# Editing an antibody against a Nocardia molybdopterin converting factor subunit

A histidine sits in a loop of the small subunit of Nocardia molybdopterin converting factor, offering an antibody both a ring to lean on and hydrogen-bonding partners. All structures and binding outcomes here are computed predictions, with no assay behind them.

The target: MTVRFVLPPSWPTLVGADLSELSTQATTIGQALTWLVDQHPIFGERIFDGERLAPWTIVCLNNTHILDLDTPIPAGDHELQIIPALVGG

The starting antibody: VH: EVQLVQSGAEVKKPGESLRISCKGSGYTFTNLIVEWVRQMPGKGLEWMGDIDLDDSDTTYSPSFQGHVTISADKSISTAYLQWSSLKASDTAMYYCARGIYGIHPALAYWGQGTLVTVSS VL: DIVMTQTPLSLPVTPGEPASISCKSSQSLYDSDLEDNLVTWYLQKPGQSPQLLIYWSYIRFSGVPDRFSGSGSGTDFTLKISRVEAEDVGVYYCQNGYEYPLTFGQGTKLEIK

The predicted pose of the binder on its target:
């Protein structure tokens, strides 16, 4: 299962690097996101709140909102989009 | 795992008072705003108003302002919808609903509904 | 108040065929901070509470099949079902999420013919 990341536009500038072609092999959403944080630890607190998805970040697999890190990733190529939530906090 | 459980069906006469309830459980990343929605028999959905369980900040649809009271008890995660004097036109299904943090006002979780029948 | 106008109000469909529902708002639902259109779609199956299908015009909620898709911008929005199944029967509602009051469309009743 190949997952290509679509990150918020500001994240590449946080790390001073080109992140336009980040991809990984993963079988669950949690595995993919853990891999991303392993590559760039500064994203950890943006993505996770402890062991759960952070409420300030929306994660979509191909335009489907994902609530559960154990959500399996089906066969084929996929897009994992990370969207910052715009709440008053 | 998130559940909104509403109080049971009610059969009332015009002029009687009524309070129905909506209790949340499952305590995930849901926001604290409880929405109330009316559905008259054979009709569509109507937004009535909402309440923030944290501070009891309440907003009413102009169509319902002064006709119902929305309140809450934060200590038991419960919102209420109340009439001081029911009318036959209040006969409807009443739903409570809540959104997820960050996507308000999209309503991700709905109660089972409370059927209120007001007849003479 | 924002008026949400759905067409058609009744939609008989043969199983396996596509379906399309239009929702037009009386003013733009575009939120410049979110850079998204704040329209939400629900399905109410017979005898059930409404369930969230799509929010911000195009994002499917968790558990919603990918045969459902949403599109549109400004004042014109569309819900599409690529291949209707028997379980898709019910009434579809769009809702304004841009400003209070959070008005609904009239509903579109989808039926198998």
């Amino acid at each position: 299962m190949t997952v290509r990341f679509v990150l918020p536009p500001s994240w590449p500038t946080l790390v001073g690097a080109d992140l336009s072609e980040l991809s990984t092999q993963a079988t669950t959403i949690g595995q993919a996101l853990t891999w991303l944080v392993d590559q760039h630890p500064i994203f950890g607190e943006r993505i996770f709140d402890g062991e759960r998805l952070a409420p300030w970040t929306i994660v979509c697999l191909n335009n489907t909102h994902i609530l559960d890190l154990d959500t399996p990733i089906p066969a084929g190529d996929h897009e994992l989009q990370i969207i910052p939530a715009l709440v008053g906090g | 795992e998130v559940q909104l459980v509403q109080s049971g069906a009610e059969v009332k006469k015009p002029g009687e008072s009524l309070r129905i309830s909506c209790k949340g459980s499952g305590y995930t990343f849901t926001n604290l705003i409880v929405e109330w929605v009316r559905q008259m028999p054979g009709k569509g959905l109507e937004w009535m108003g909402d309440i923030d369980l944290d501070d009891s900040d309440t907003t009413y649809s102009p169509s319902f302002q002064g006709h119902v009271t929305i309140s809450a008890d934060k200590s038991i995660s419960t919102a209420y919808l109340q009439w001081s004097s029911l009318k036959a036109s209040d006969t409807a299904m009443y739903y409570c609903a809540r959104g997820i943090y960050g996507i308000h006002p999209a309503l991700a979780y709905w109660g089972q509904g409370t059927l209120v029948t007001v007849s003479s | 108040d924002i008026v949400m106008t759905q067409t058609p109000l009744s939609l008989p469909v043969t199983p396996g065929e596509p379906a399309s529902i239009s929702c037009k708002s009386s003013q733009s639902l575009y939120d410049s901070d979110l850079e998204d259109n704040l329209v939400t779609w629900y399905l109410q199956k017979p005898g059930q509470s409404p369930q969230l299908l799509i929010y911000w015009s195009y994002i499917r909620f968790s558990g919603v099949p990918d045969r459902f898709s949403g599109s549109g911008s400004g004042t014109d929005f569309t819900l599409k079902i690529s291949r209707v199944e028997a379980e898709d029967v019910g009434v579809y509602y769009c809702q304004n999420g841009y400003e209070y009051p959070l008005t609904f469309g009239q509903g579109t009743k989808l039926e198998i013919k």

Antibody residues are marked HC (heavy chain) or LC (light chain) and numbered sequentially along each; unmarked residues belong to the target. Initially, LC CDR-L2 runs alongside the loop carrying that histidine, His65, while the HC reaches Pro55, Ile58 and His65.

## HC valine 34 to isoleucine, HC tyrosine 101 to glycine

What comes of enlarging one side chain and deleting another? HC Val34 has no steady target contact; HC Tyr101, in CDR-H3, rests on Pro55. The step is predicted to weaken binding, and the start remains the current lead. Neither replacement holds a contact, so losing the ring against proline may be the cost.

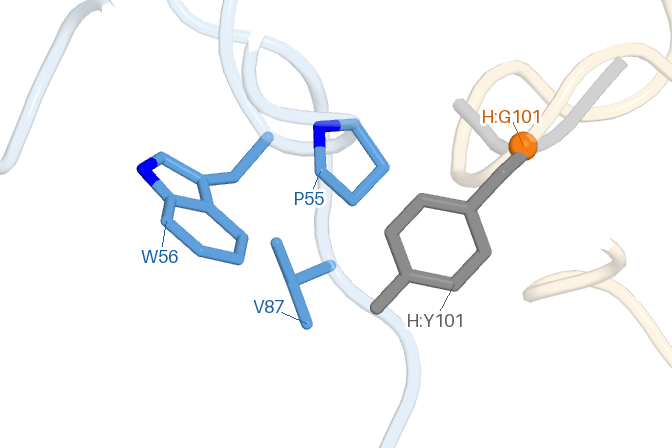
HC tyrosine 101 to glycine near Pro55 and Val87, with old side chains gray, new ones orange and target residues blue. These views use one predicted model apiece and draw its polar contacts as dashes; only those that persist from model to model count as bonds in the text.

## HC isoleucine 103 to threonine, LC tyrosine 55 to histidine

How do smaller, more polar residues fare? HC Ile103 touches Ile58, while framework residue LC Tyr55 packs against His65 and hydrogen-bonds to it. The pair is computed to be unfavorable. No reliable pose emerges, so reduced hydrophobic contact is only a guess.

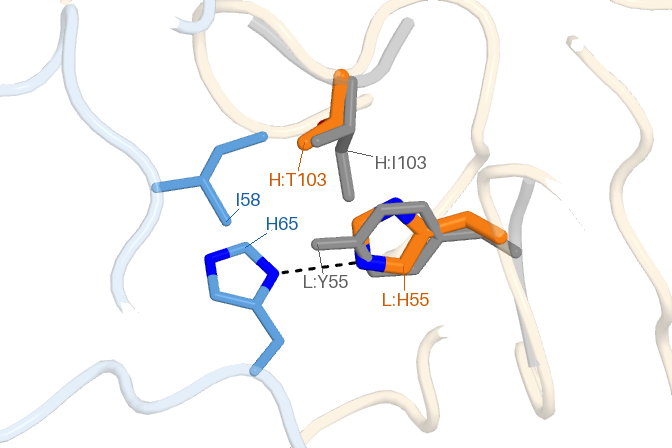
LC tyrosine 55 to histidine and HC isoleucine 103 to threonine, beside Ile58 and His65.

## HC phenylalanine 29 to tyrosine, HC glycine 102 to proline

What about an added hydroxyl and a stiffer CDR-H3? HC Phe29 lies against Pro55, and HC Gly102 grazes Ala85. This is expected to reduce affinity sharply. The pose is uncertain, though proline might distort the loop.

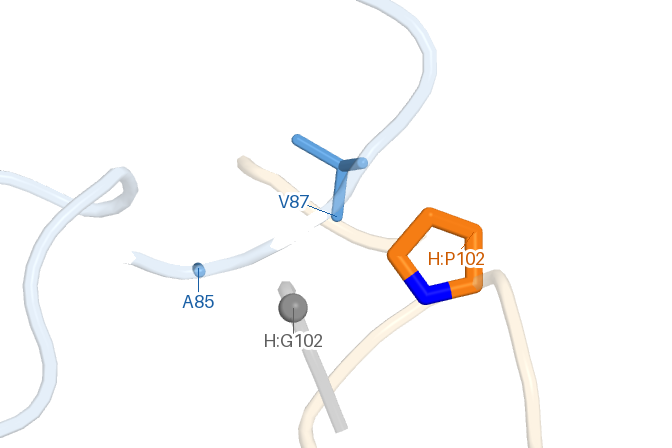
HC glycine 102 to proline, overlaid on the earlier pose near Ala85 and Val87.

## HC histidine 104 to leucine, LC tyrosine 58 to tryptophan

What do a leucine and a broader ring do? HC His104 has no lasting contact; LC Tyr58 meets Asn63. Predicted binding strengthens, making this the current lead. LC Trp58 spans Asn63, Gln81 and Ile83, and LC Tyr55 gains Ile58. The wider coverage plausibly helps, although HC Leu104, still without steady contact, could contribute indirectly.

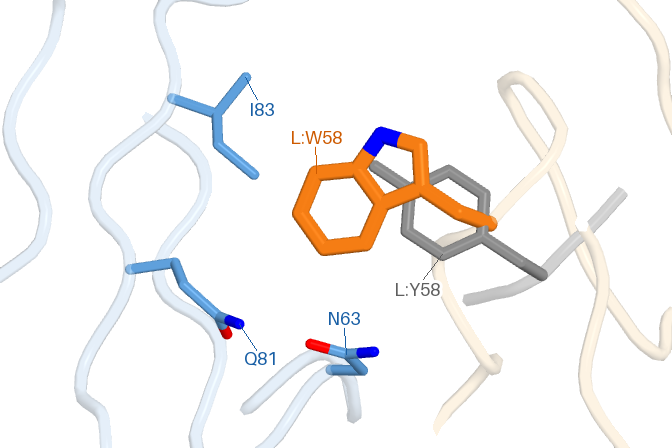
LC tyrosine 58 to tryptophan with Asn63, Gln81 and Ile83.

## LC tyrosine 55 to asparagine, LC arginine 60 to asparagine

How do two short amides compare? LC Tyr55 engages Ile58 and His65. LC Arg60 hydrogen-bonds to Thr64 and the Asn62 backbone, and pairs backbone to backbone with Asn63 and His65. The variant is inferior by the score. LC Ile59 gains His65, but the edited positions keep only the backbone pairing, suggesting that asparagine lacks the reach.

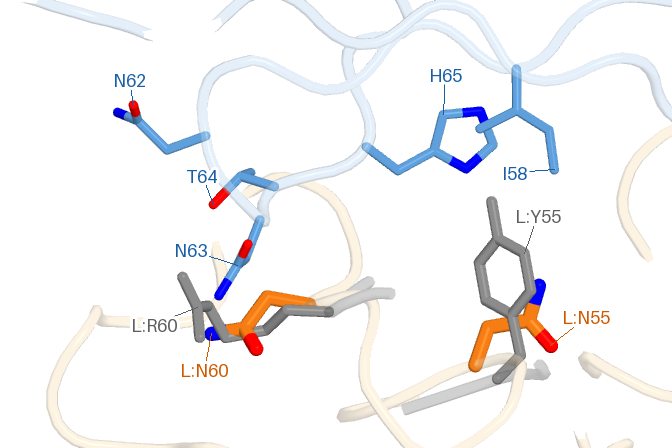
LC arginine 60 and LC tyrosine 55, each to asparagine, with Ile58 and Asn62 through His65.

## HC aspartate 52 to tyrosine, HC tyrosine 101 to glutamate

What if an acid and a ring trade places? HC Asp52 has no steady contact; HC Tyr101 rests on Pro55. The result is computed to be strongly unfavorable. HC Glu101 keeps Pro55, and HC Tyr52 packs against Gly89 and hydrogen-bonds to its backbone, so the contacts leave the loss unexplained.

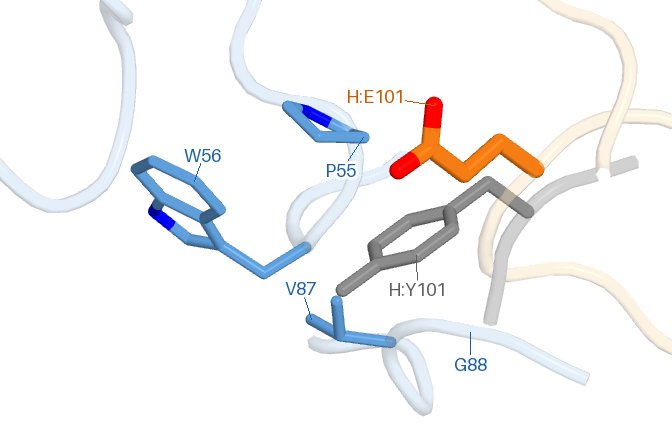
HC tyrosine 101 to glutamate near Pro55, Trp56 and Val87.

## HC glycine 102 to asparagine, LC leucine 34 to glutamate

How does polarity suit the target's tail? HC Gly102 and LC Leu34 both brush Ala85 and Leu86, the latter also Pro84. Predicted binding is essentially unchanged, and the current lead stays. HC Asn102 only skims the tail. LC Glu34 packs against Leu86 and hydrogen-bonds to its backbone, a gain perhaps offset by shedding water from the charge.

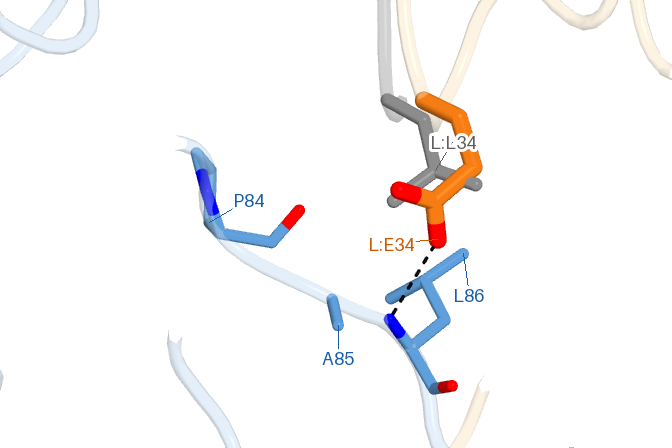
LC leucine 34 to glutamate beside Pro84, Ala85 and Leu86.

## LC tyrosine 55 to methionine, LC tryptophan 56 to leucine

What happens when two aromatics turn aliphatic? LC Tyr55 engages Ile58 and His65; LC Trp56 covers Ile58, Ile83 and Ala85. The score is about level, so neither edit is kept. LC Met55 still packs against His65, while LC Leu56 merely grazes Ile58. HC Tyr101 may compensate, replacing HC Ile103 on Ile58 and hydrogen-bonding to His65.

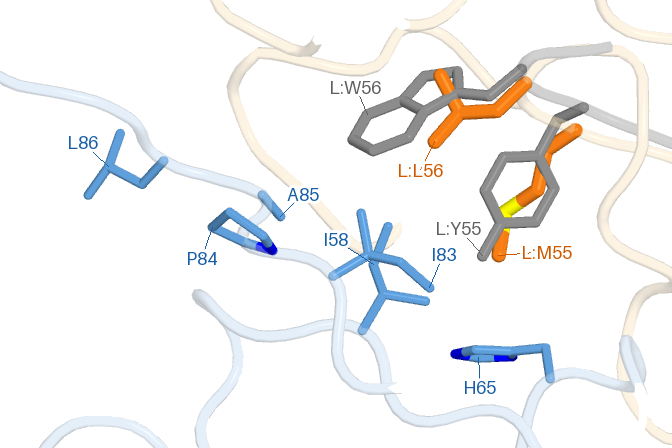
LC tyrosine 55 to methionine and LC tryptophan 56 to leucine, around Ile58, His65 and Ile83.

## HC glycine 102 to isoleucine, LC aspartate 36 to glutamine

What follows from adding bulk and removing a charge? HC Gly102 brushes Ala85 and Leu86; LC Asp36 brushes Ile83. The step is expected to enhance affinity and becomes the current lead. HC Ile102 grazes Val87, LC Gln36 grazes Ile83, and LC Ile59 gains His65. These light contacts explain little, though uncharged residues may suit this hydrophobic stretch.

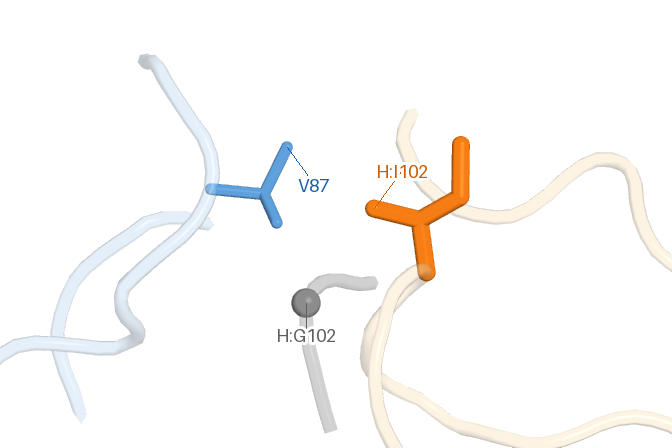
HC glycine 102 to isoleucine near Val87, with the old binder overlaid on the new pose.

## HC isoleucine 100 to methionine, HC isoleucine 103 to leucine, LC isoleucine 59 to leucine

Does hydrophobic shape matter? HC Ile100 skims His65, HC Ile103 now lacks steady contact, and LC Ile59 sits against Cys60 and His65. The trio is inferior by the score. HC Met100 packs against His65 and Leu67, HC Leu103 reaches Val87, and LC Leu59 adds Thr64. However, LC Trp58 loses Gln81, possibly reflecting a poorer fit.

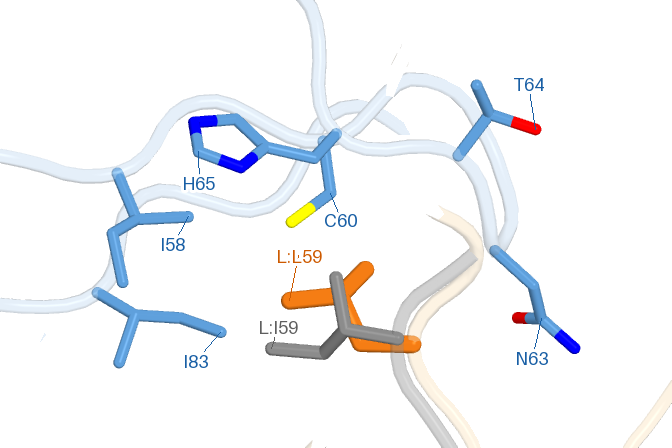
LC isoleucine 59 to leucine among Cys60, Thr64 and His65.

## HC tyrosine 27 to leucine, HC isoleucine 102 to valine

What does trimming the periphery do? HC Tyr27 grazes Arg52, and HC Ile102 grazes Val87. Expected affinity hardly moves, and the current lead stands. HC Leu27 has no steady contact and HC Val102 brushes Ala85, so little seems to be at stake.

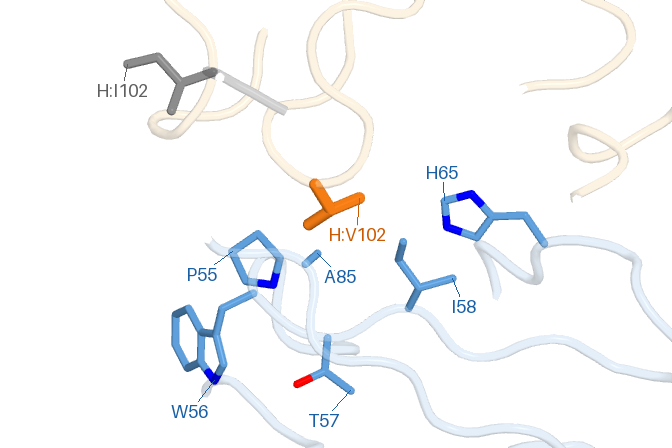
HC isoleucine 102 to valine near Pro55 and Ala85, with the old binder overlaid on the new pose.

## HC isoleucine 103 to leucine, LC tyrosine 55 to arginine

How is a positive charge received beside histidine? HC Ile103 lacks steady contact; LC Tyr55 engages Ile58 and His65. Binding is predicted to weaken greatly. With no trustworthy pose, an awkwardly buried charge is just one possibility.

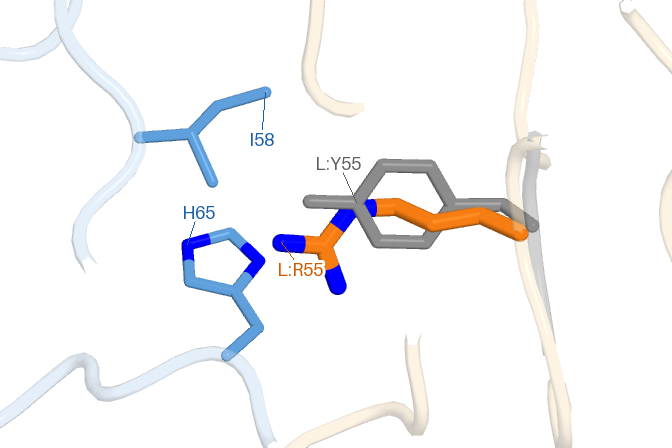
LC tyrosine 55 to arginine, overlaid on the earlier pose beside Ile58 and His65.

## HC phenylalanine 29 to serine, HC tyrosine 101 to glutamate, HC proline 105 to glycine

What does removing three rings do? HC Phe29 touches Pro55, HC Tyr101 touches Pro55 and His65, and HC Pro105 has no steady contact. The combination is computed to be favorable and becomes the current lead. Of the replacements, only HC Glu101 holds a contact, with Pro55, so the gain is unexplained. That glutamate also appeared in a much poorer variant, suggesting that context matters.

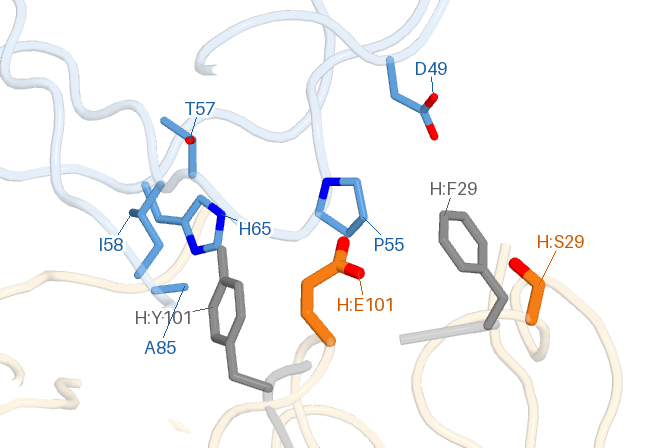
HC tyrosine 101 to glutamate and HC phenylalanine 29 to serine, near Pro55 and His65.

## LC glutamine 36 to methionine, LC isoleucine 59 to asparagine

What if polar and nonpolar positions swap character? LC Gln36 brushes Ile83; LC Ile59 packs against Cys60 and His65. This is far inferior by the score. No dependable pose results, but an amide may be a poor match for Cys60.

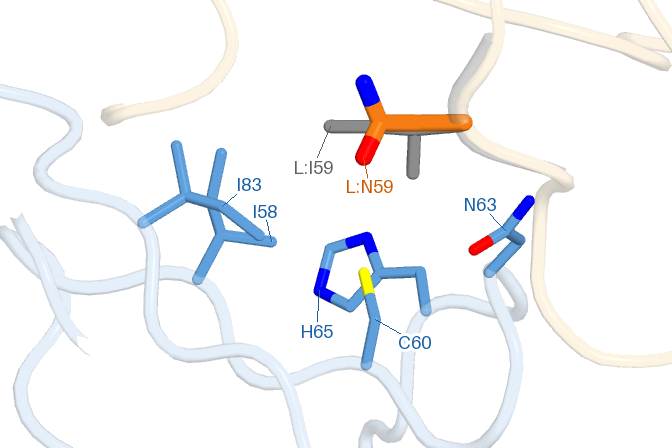
LC isoleucine 59 to asparagine, overlaid on the earlier pose near Cys60 and His65.

## LC phenylalanine 61 to leucine, LC serine 62 to leucine

How do two leucines fare opposite a third? LC Phe61 and LC Ser62 both rest on Leu67. The edits are expected to reduce affinity. Both replacements leave Leu67, only skimming the neighboring loop residues, and HC Thr30 loses a contact with Pro55. Shape seems to count more than hydrophobicity here.

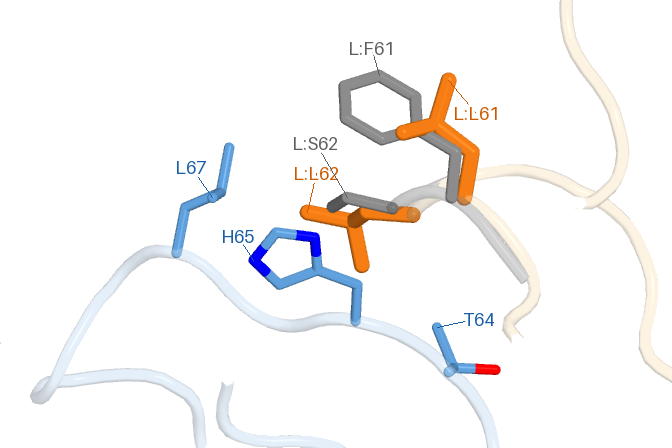
LC serine 62 and LC phenylalanine 61, each to leucine, with Thr64, His65 and Leu67.

## LC tyrosine 55 to isoleucine, LC serine 62 to glycine

What do a branched residue and a glycine offer? LC Tyr55 engages Ile58 and His65, and LC Ser62 meets Leu67. A large weakening of binding is predicted. LC Ile55 holds no contact, LC Gly62 leaves Leu67, and HC Ile100 loses His65. Thinner packing around the histidine is a likely cause.

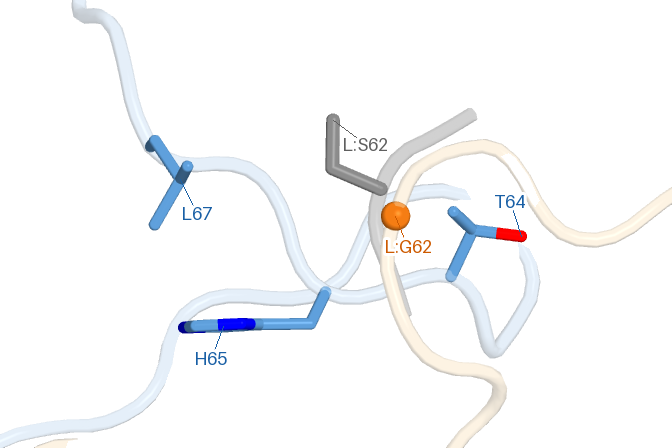
LC serine 62 to glycine near Thr64, His65 and Leu67.

## What this target wants

The best design, far superior to the start by the score and with a confidently predicted interface, is: VH: EVQLVQSGAEVKKPGESLRISCKGSGYTSTNLIVEWVRQMPGKGLEWMGDIDLDDSDTTYSPSFQGHVTISADKSISTAYLQWSSLKASDTAMYYCARGIEIILGALAYWGQGTLVTVSS VL: DIVMTQTPLSLPVTPGEPASISCKSSQSLYDSDLEQNLVTWYLQKPGQSPQLLIYWSWIRFSGVPDRFSGSGSGTDFTLKISRVEAEDVGVYYCQNGYEYPLTFGQGTKLEIK

It carries HC Ser29, HC Glu101, HC Ile102, HC Leu104, HC Gly105, LC Gln36 and LC Trp58, none tested alone.

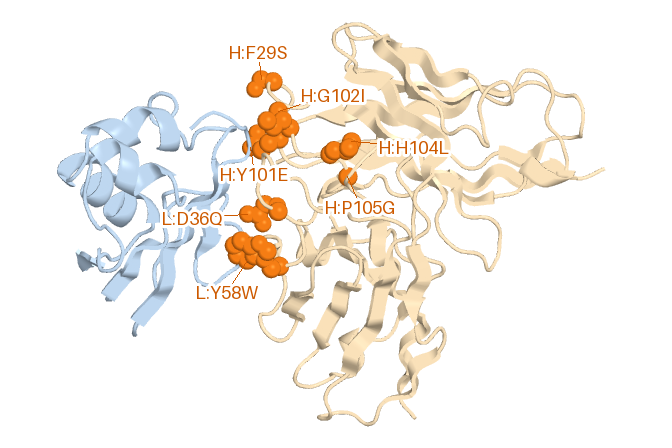
The final complex, target pale blue and binder pale orange, with changed side chains as orange spheres.

The predictions favor an interface carried by LC CDR-L2. Keep LC Arg60 for its hydrogen bonds along Asn62 to His65, LC Ile59 against Cys60, and LC Phe61 and LC Ser62 against Leu67. A broad ring, LC Trp58, suits Asn63, Gln81 and Ile83. LC position 55 appears to need a long, uncharged side chain reaching His65: tyrosine, or methionine in one tolerated pairing.

Hydrophobic residues cover the rest: HC Ile100 on His65, HC Ile103 and LC Trp56 on Ile58, and HC Ile102 and LC Leu34 on Ala85 and Leu86. Pro55 needs no aromatic partner, since HC Thr30 and HC Glu101 serve.

With the caveat that edits came in groups, the predictions argue against short or charged residues at LC position 55, asparagine at LC positions 59 or 60, and proline at HC position 102. Extra contacts alone do not guarantee stronger predicted binding.